Designing a minibinder against a Streptomyces restriction-modification protein

The target is a type I restriction-modification system subunit M N-terminal domain-containing protein from Streptomyces.

Target sequence, possibly a single domain of the protein: MAVTQQEIENRLWDAADELRVAMPEAQYSSVVFPLMFWKYLSDTWEHTHQTFLKENEDLDLSAEEADEVEYSNYQTFKIPFIFPGTVAESRASWSSILATVAQHGLGQRVRASLQAIESANPDKFSRIFGSMTWTSEAVLPGEVLASVMRTMNRVPQRLAALSARVIRGYSVPSSRCPQR

Starting minibinder: SKEEEIERLIEEVPKADKEFIKKAFELSDFYDEHKNDDSPDVRKKYRKLIDKLFKIFAELVRLSDELEELLDD

Here is the predicted structure of the unmutated complex.
């Protein structure tokens, strides 16, 4: 059974209300909006990525060709890696950072992820996450940030997957490999 | 009918997506303009904008879920 609109709204407010131990309500939006938007972008990107993988599993594409096809024909924005060359999971996505939420330096990793997304998408997301001052431990303890992220993660993950598929349904199978 | 509902949702989901993005930028702009203002009027406006953003987002989630269920045959 699908989650109701009211239930989703309540889950979002539950996550926001956890900030009351660290800041006044007037400042909730400076944290809640960046996190909610980041989660939305991440969920959208990941689902589109899985669609790309499934629809192109039979193609013999090089890594460069696959990346070109994905970003030319499937994704409308980038979620980059934030620590090139590390063996640890380092993509600037909600799921990647949430997997490390118990580790020290959560605020620092969140800030790096949001900055990387803004830098990779200057024409779409320039400054959309705001100042990010709340990623400092002195402003928002990492334990509180972790709790907010865990609570917000209870919002369903299947947001834009279907809309992306519907919008692109007629263009993706006929797209040519951009290597030419 | 099922087909009529799919047709409606195909049009409504992209529309809801655009409204969410539009509201997200509106809130970001409001924050940038008022981040050092702690007056009661600004606090009330923040809560109103956040509430509206949550409503738009929740509607997008609901519509996307419905469309996917109908197409999952």
């Amino acid at each position: 059974m699908a989650v109701t609109q009211q239930e989703i709204e309540n889950r979002l407010w539950d996550a926001a209300d956890e900030l009351r131990v660290a800041m006044p309500e007037a400042q909730y939006s400076s944290v809640v909006f960046p996190l909610m938007f980041w989660k939305y972008l991440s969920d959208t990107w990941e689902h589109t990525h899985q669609t790309f993988l499934k629809e192109n599993e039979d193609l013999d594409l090089s890594a460069e060709e696959a990346d070109e096809v994905e970003y030319s024909n499937y994704q409308t924005f980038k979620i980059p890696f934030i620590f090139p060359g590390t063996v640890a999971e380092s993509r600037a996505s909600w799921s990647s950072i949430l997997a490390t939420v118990a580790q020290h330096g959560l605020g620092q990793r969140v800030r790096a992820s949001l900055q990387a997304i803004e830098s990779a998408n200057p024409d779409k997301f320039s400054r959309i996450f705001g100042s990010m001052t709340w990623t400092s431990e002195a402003v928002l303890p990492g334990e509180v940030l972790a709790s907010v992220m865990r609570t917000m993660n209870r919002v369903p993950q299947r947001l834009a997957a279907l809309s992306a598929r519907v919008i692109r349904g007629y263009s993706v199978p006929s797209s040519r490999c951009p290597q030419r | 009918s099922k087909e009529e509902e799919i047709e409606r949702l195909i049009e409504e989901v992209p529309k809801a997506d655009k409204e969410f993005i539009k509201k997200a930028f509106e809130l970001s702009d409001f924050y940038d303009e008022h981040k050092n203002d702690d007056s009661p009027d600004v606090r009330k406006k923040y809560r109103k904008l956040i509430d509206k953003l949550f409503k738009i987002f929740a509607e997008l989630v609901r519509l996307s879920d419905e469309l996917e269920e109908l197409l999952d045959d």

All the structures and binding outcomes here are computer predictions, and none has been measured.

1. I50L is predicted to strengthen binding. The starting design cannot be placed reliably on the target, whereas this mutant settles into a defined position, with L50 in the binder's second helix resting against the target's W13 and S29. Leucine and isoleucine are equally large and both hydrophobic, so the likely difference is shape. Leucine branches farther from the backbone, which suits a helix and may fit the tryptophan ring better. This mutant becomes the parent sequence.

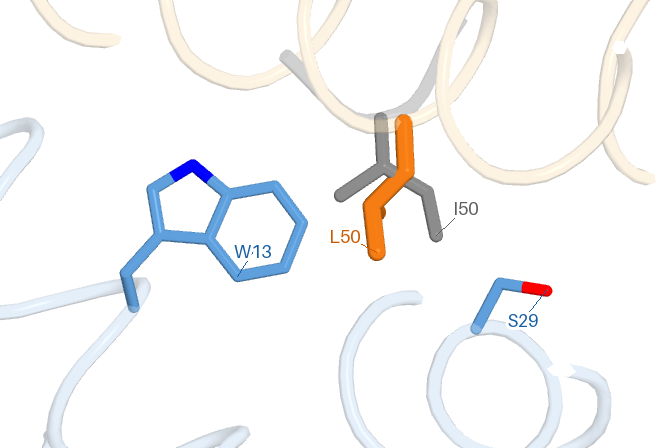
I50L beside the target's W13 and S29, with the old side chain in gray, the new one in orange and target residues in blue. The close-ups each come from a single predicted structure, whose polar contacts are dashed; the discussion ignores those that don't recur across predictions.

2. With F20K+E59A, predicted binding is much weaker. In the parent sequence, F20 in the first helix lies against a hydrophobic patch formed by the target's M36, F37 and Y40, while E59 in the second helix only grazes the target's Q5. The mutant has no well-defined binding mode. Putting a charged lysine into that greasy patch is the more plausible cause, although the two edits are not tested separately. Neither is kept.

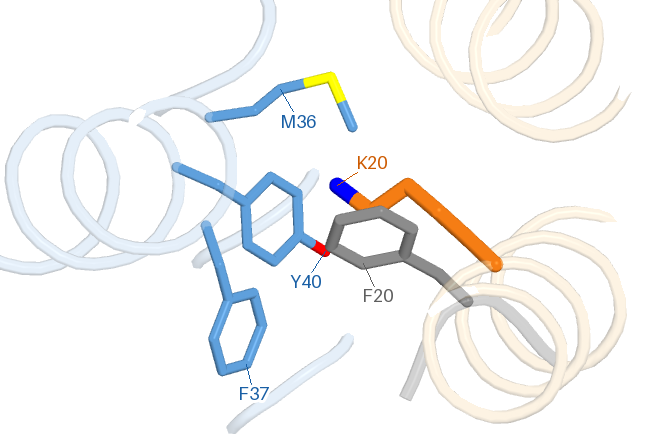
F20K with the target's M36, F37 and Y40.

3. F25I is expected to reduce affinity. The ring of F25, in the first helix, touches I128 in a target loop, and with isoleucine in its place the position of the binder becomes uncertain. Isoleucine is still hydrophobic, so that property alone does not seem to be enough. The site may need the reach or flat face of an aromatic ring. F25 stays.

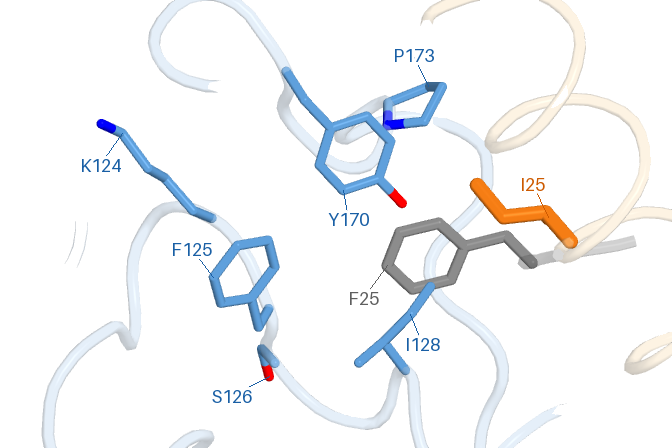
F25I among target residues including F125, I128 and Y170.

4. Predicted binding is weaker for L50Y. The leucine's fit against the target's W13 and S29 gives way to a complex that cannot be modelled reliably. A tyrosine next to a tryptophan can be a good pairing, but it is bulkier and more rigid than leucine and brings a hydroxyl that needs a partner. Since isoleucine also fares worse here, the site appears to be particular about shape, and L50 is retained.

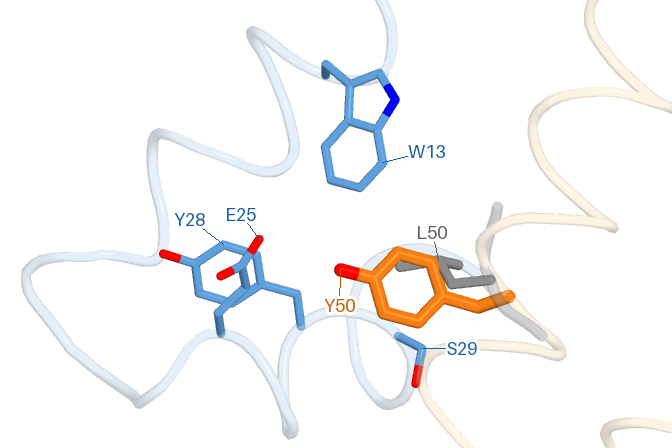
L50Y near the target's W13, E25, Y28 and S29.

5. D72F leaves predicted binding essentially unchanged. This position is at the far end of the second helix, and neither the aspartate nor the phenylalanine makes lasting contact with the target. A large hydrophobic side chain presumably has little to offer without a surface to bury itself against. The edit is not carried forward.

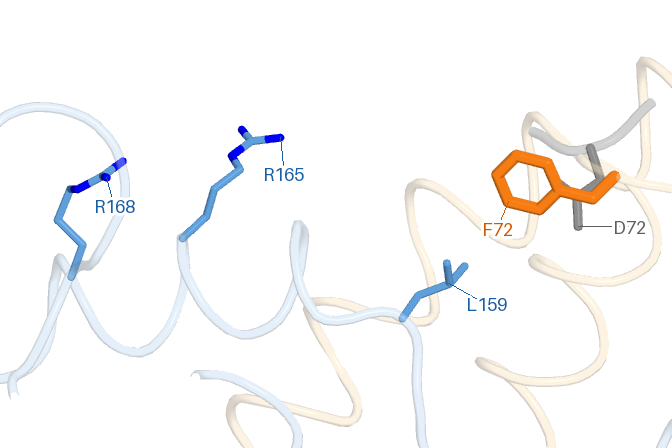
D72F, drawn with the target's L159, R165 and R168.

6. F25S is predicted to weaken binding. Serine removes the ring that meets the target's I128, and the binder again lacks a clear placement. A small polar side chain and a branched hydrophobic one have now both fallen short of phenylalanine, which supports the inference that this loop favors a broad ring. The parent sequence keeps F25.

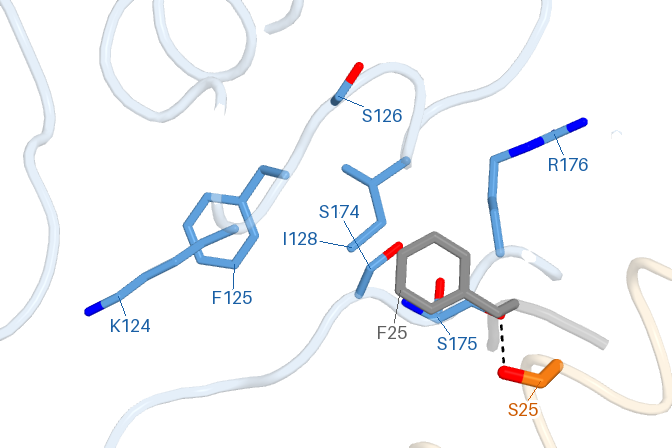
F25S with target residues including F125, I128 and R176.

7. F54W is expected to reduce affinity sharply. F54, in the middle of the second helix, nestles among the target's L12, W13, V32 and M36, and the tryptophan mutant has no dependable bound arrangement. These target residues form a hydrophobic pocket between helices. Phenylalanine probably fills it already, so the larger indole may hold the two proteins apart. The edit is discarded.

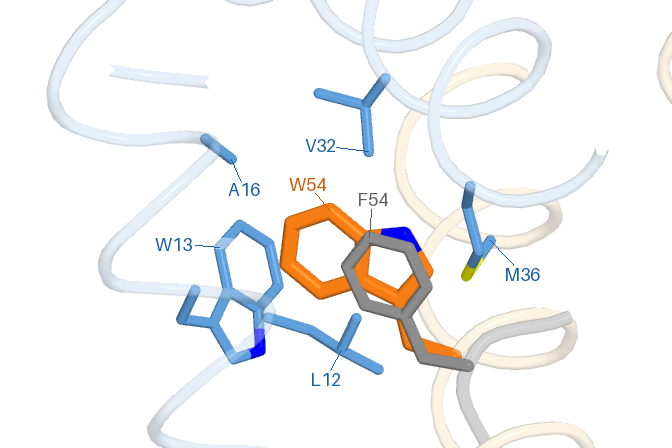
F54W among the target's L12, W13, A16, V32 and M36.

8. For S28L+A58P, predicted binding is far weaker. Before the edits, S28 in the first helix lightly brushes the target's R127 and I128, and A58 in the second helix sits against the target's Q5 and I8. Afterwards no convincing complex emerges. Proline lacks the backbone NH that a helix relies on, so it could distort the stretch carrying the binder's F54 and F57. Leucine might also crowd the target loop, and this mutant cannot apportion the blame. Both edits are dropped.

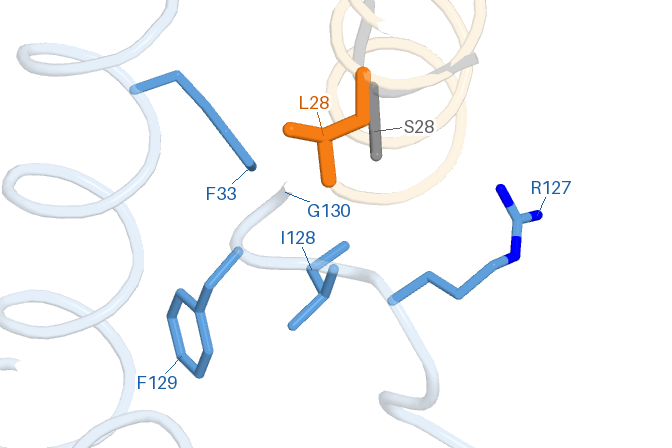
S28L near the target's F33, R127, I128, F129 and G130.

9. R43N is predicted to strengthen binding greatly. Near the start of the second helix, both the arginine and the asparagine touch the target's A26, so the local contact does not explain the gain. Elsewhere, the binder's Y31 now meets the target's G130, the binder's L60 loses contact with the target's Y40, and the binder's K35 comes near the like-charged R127 of the target. Removing a long, positive side chain may let the binder seat itself differently, but that is an inference. The parent sequence now carries I50L+R43N.

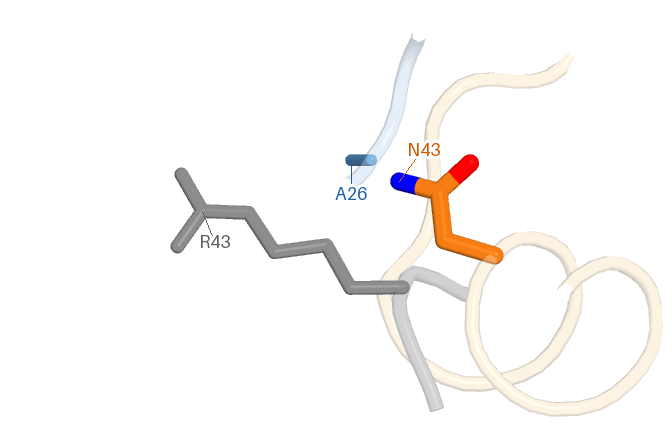
R43N next to the target's A26.

10. F25Y+D32Y makes no real difference to predicted binding. Both positions are in the first helix. In the current parent sequence, F25 touches the target's F125, I128, Y170, S171 and V172. Y25 keeps I128 and Y170 and adds a hydrogen bond to the backbone of the target's K124. At position 32, a salt bridge to the target's R127 is exchanged for a hydrogen bond to its backbone, along with contact with R127 and G130. The binder's L60 also returns to the target's Y40, and the binder's K35 is no longer close to R127. The result is compatible with an aromatic preference at position 25, though gains and losses may be cancelling. Neither edit is adopted.

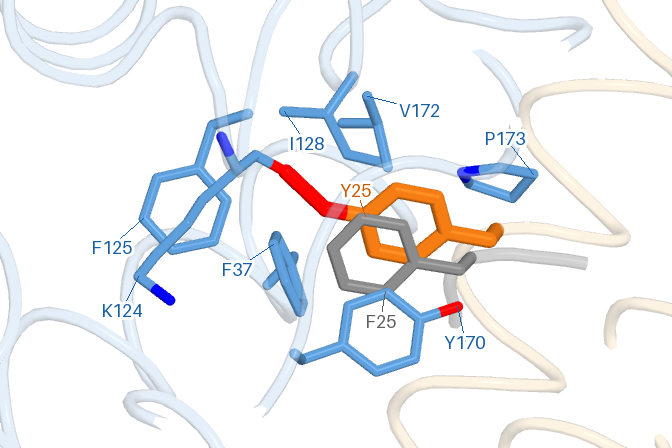
F25Y among target residues including K124, F125, I128 and Y170.

11. Predicted binding is about the same with D32N. The aspartate's salt bridge to the target's R127 is replaced by a hydrogen bond from asparagine to the backbone of that residue, and the binder's S28 gains a hydrogen bond to the same backbone. Neutral polar contacts can apparently stand in for the charge pair, perhaps because water competes readily for salt bridges at the edge of an interface. D32 remains.

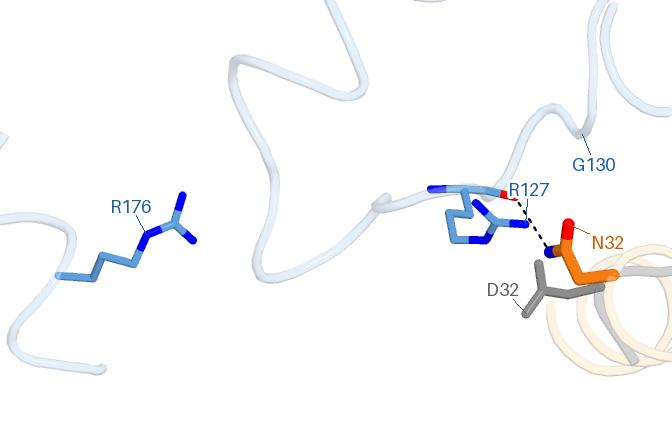
D32N with the target's R127, G130 and R176.

12. L27Y+K35E is expected to enhance affinity. L27, in the first helix, touches only the target's F33. Y27 preserves that contact, leans on the target's S29, and hydrogen bonds to both the S29 side chain and the backbone of S29 and S30. In the loop between the binder's helices, K35 sits near the positive charge of the target's R127, whereas E35 avoids that repulsion and hydrogen bonds to the target's S131. Elsewhere, the binder's D32 gains a salt bridge to the target's R176, and the binder's F20 and L60 pick up the target's M36 and Y40, respectively. In exchange, the binder's F25 leaves the target's F125, and the binder's S28 loses its contacts with the target's F33 and I128. Both edits make chemical sense, and neither can be credited alone. They join the parent sequence together.

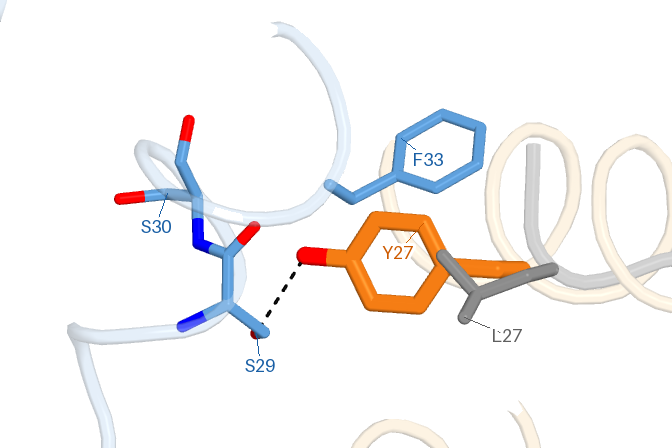
L27Y beside the target's S29, S30 and F33.

13. E69D has no clear effect on expected affinity. Near the end of the second helix, E69 just skims the target's M1 and A2. The shorter D69 forms a salt bridge with the target's R158, but the binder's S64 loses its contact with that same arginine. One peripheral interaction seems to have been traded for another, and the parent sequence stays as it is.

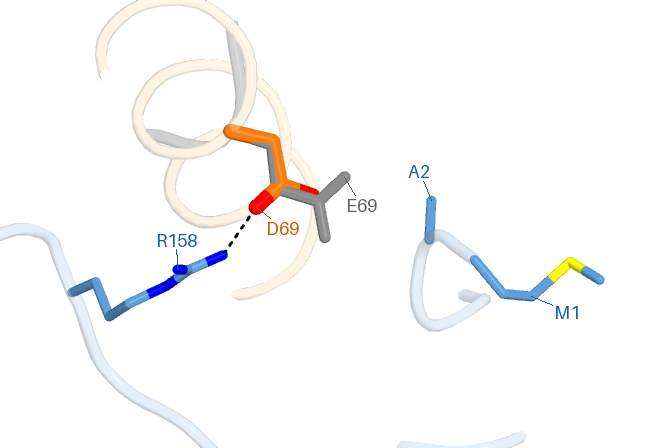
E69D with the target's M1, A2 and R158.

14. F54W+D65F is predicted to weaken binding considerably. This time the complex is defined well enough to show what changes along the second helix. F54 contacts the target's L12, W13, A16, V32 and M36, but W54 fails to keep V32 and M36. F65 rests on the target's V3 without the backbone hydrogen bond that D65 makes there. Farther away, the binder's K18 leaves the target's V166, and the binder's Y27 and E35 lose hydrogen bonds to the target's S30 and S131, respectively. Such scattered losses suggest that the whole binder shifts. F54W is the likelier cause, given its large predicted cost alone in mutant 7, though D65F may contribute. Neither is retained.

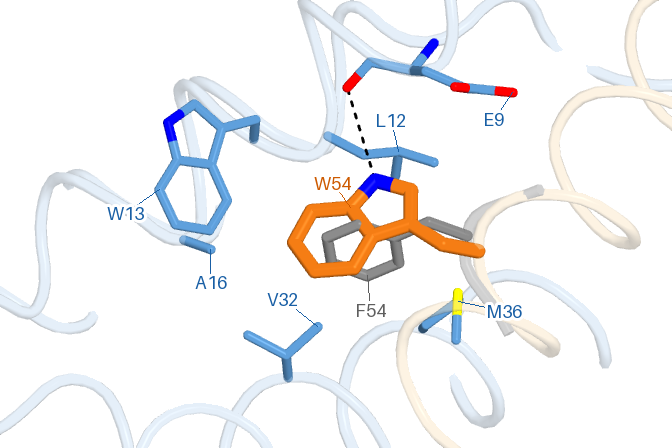
F54W with the target's E9, L12, W13, A16, V32 and M36.

15. With V61T, predicted binding holds roughly steady. V61, in the second helix, touches the target's I8, V155 and P156. T61 keeps I8 and P156 and meets R158 in place of V155. Threonine has nearly the shape of valine, and the site is probably open enough to tolerate a hydroxyl. With nothing gained, V61 stays.

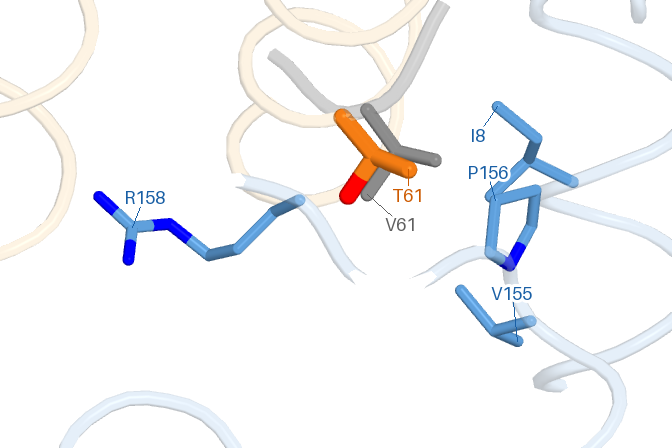
V61T near the target's I8, V155, P156 and R158.

16. D65E is expected neither to enhance nor to reduce affinity. The longer side chain gives up the hydrogen bond to the backbone of the target's V3 and lies against the target's P156. That bond therefore looks dispensable, at least while the residue stays acidic, which fits with F54W being the main problem in mutant 14. The edit is left out.

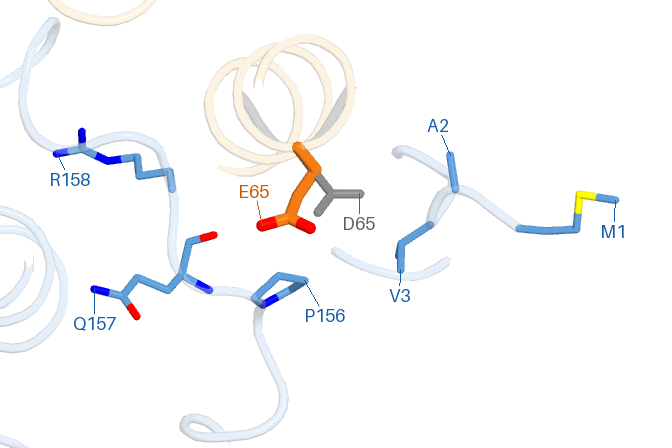
D65E with target residues including V3, P156 and R158.

17. R47S leaves predicted binding much as it was. R47, early in the second helix, lies against the target's E25, while serine makes only glancing contact with E25 and A26. The binder's E35 also loses its hydrogen bond to the target's S131. Despite their opposite charges, R47 and E25 show no salt bridge, which may be why the arginine is so easily replaced. The edit is not kept.

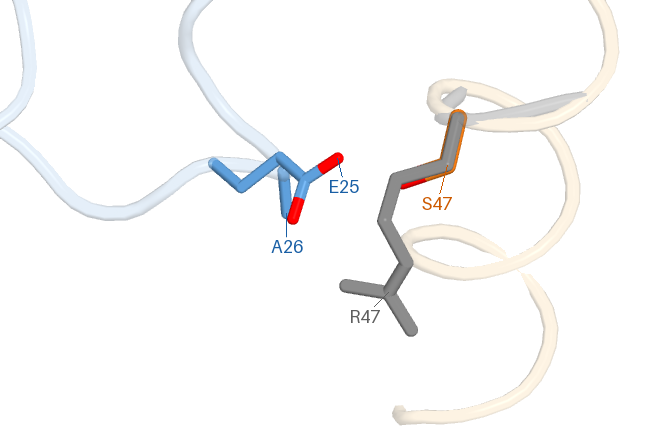
R47S next to the target's E25 and A26.

The best design overall is mutant 12, which carries L27Y+K35E+R43N+I50L. Its predicted binding is much stronger than that of the starting design, and its interface is modelled with confidence.

Final sequence: SKEEEIERLIEEVPKADKEFIKKAFEYSDFYDEHENDDSPDVNKKYRKLLDKLFKIFAELVRLSDELEELLDD

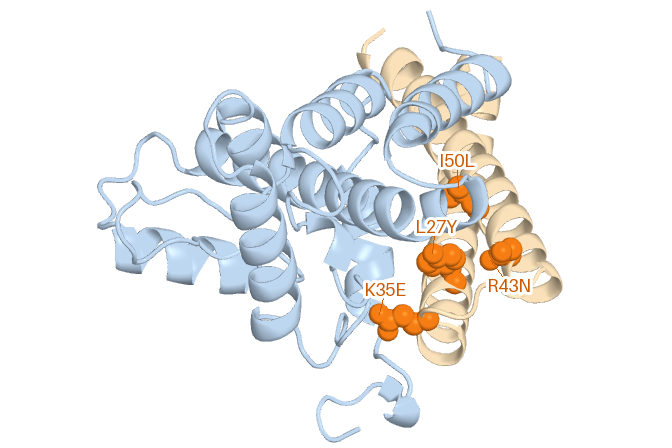
The final complex, with the target in pale blue, the binder in pale orange and the side chains that differ from the start as orange spheres.

For this target, the predictions favor a closely fitted hydrophobic core supplied by both binder helices. That means leucine at position 50 against the target's W13 and S29, phenylalanine at 54 in the pocket around the target's L12, W13, V32 and M36, and an aromatic ring at 25 beside the target's I128 and Y170. The binder's F20 covers the target's M36, F37 and Y40, and is probably important too. The binder's I21, L53 and F57 extend this core in the model but are untested.

Around the core, the predictions favor asparagine over arginine at binder position 43. They also favor the combination of a tyrosine at 27, hydrogen bonding to the target's S29 and S30, with a glutamate at 35, near the target's R127 and S131. Binder positions 32, 47, 61, 65, 69 and 72 accept at least one substitution with little predicted change, so a new contact at these sites is no guarantee of a gain.

The edits to avoid are tryptophan at 54, isoleucine or tyrosine at 50, and isoleucine or serine at 25. Lysine at 20, leucine at 28 and proline at 58 are also suspect, although each is seen only alongside another edit.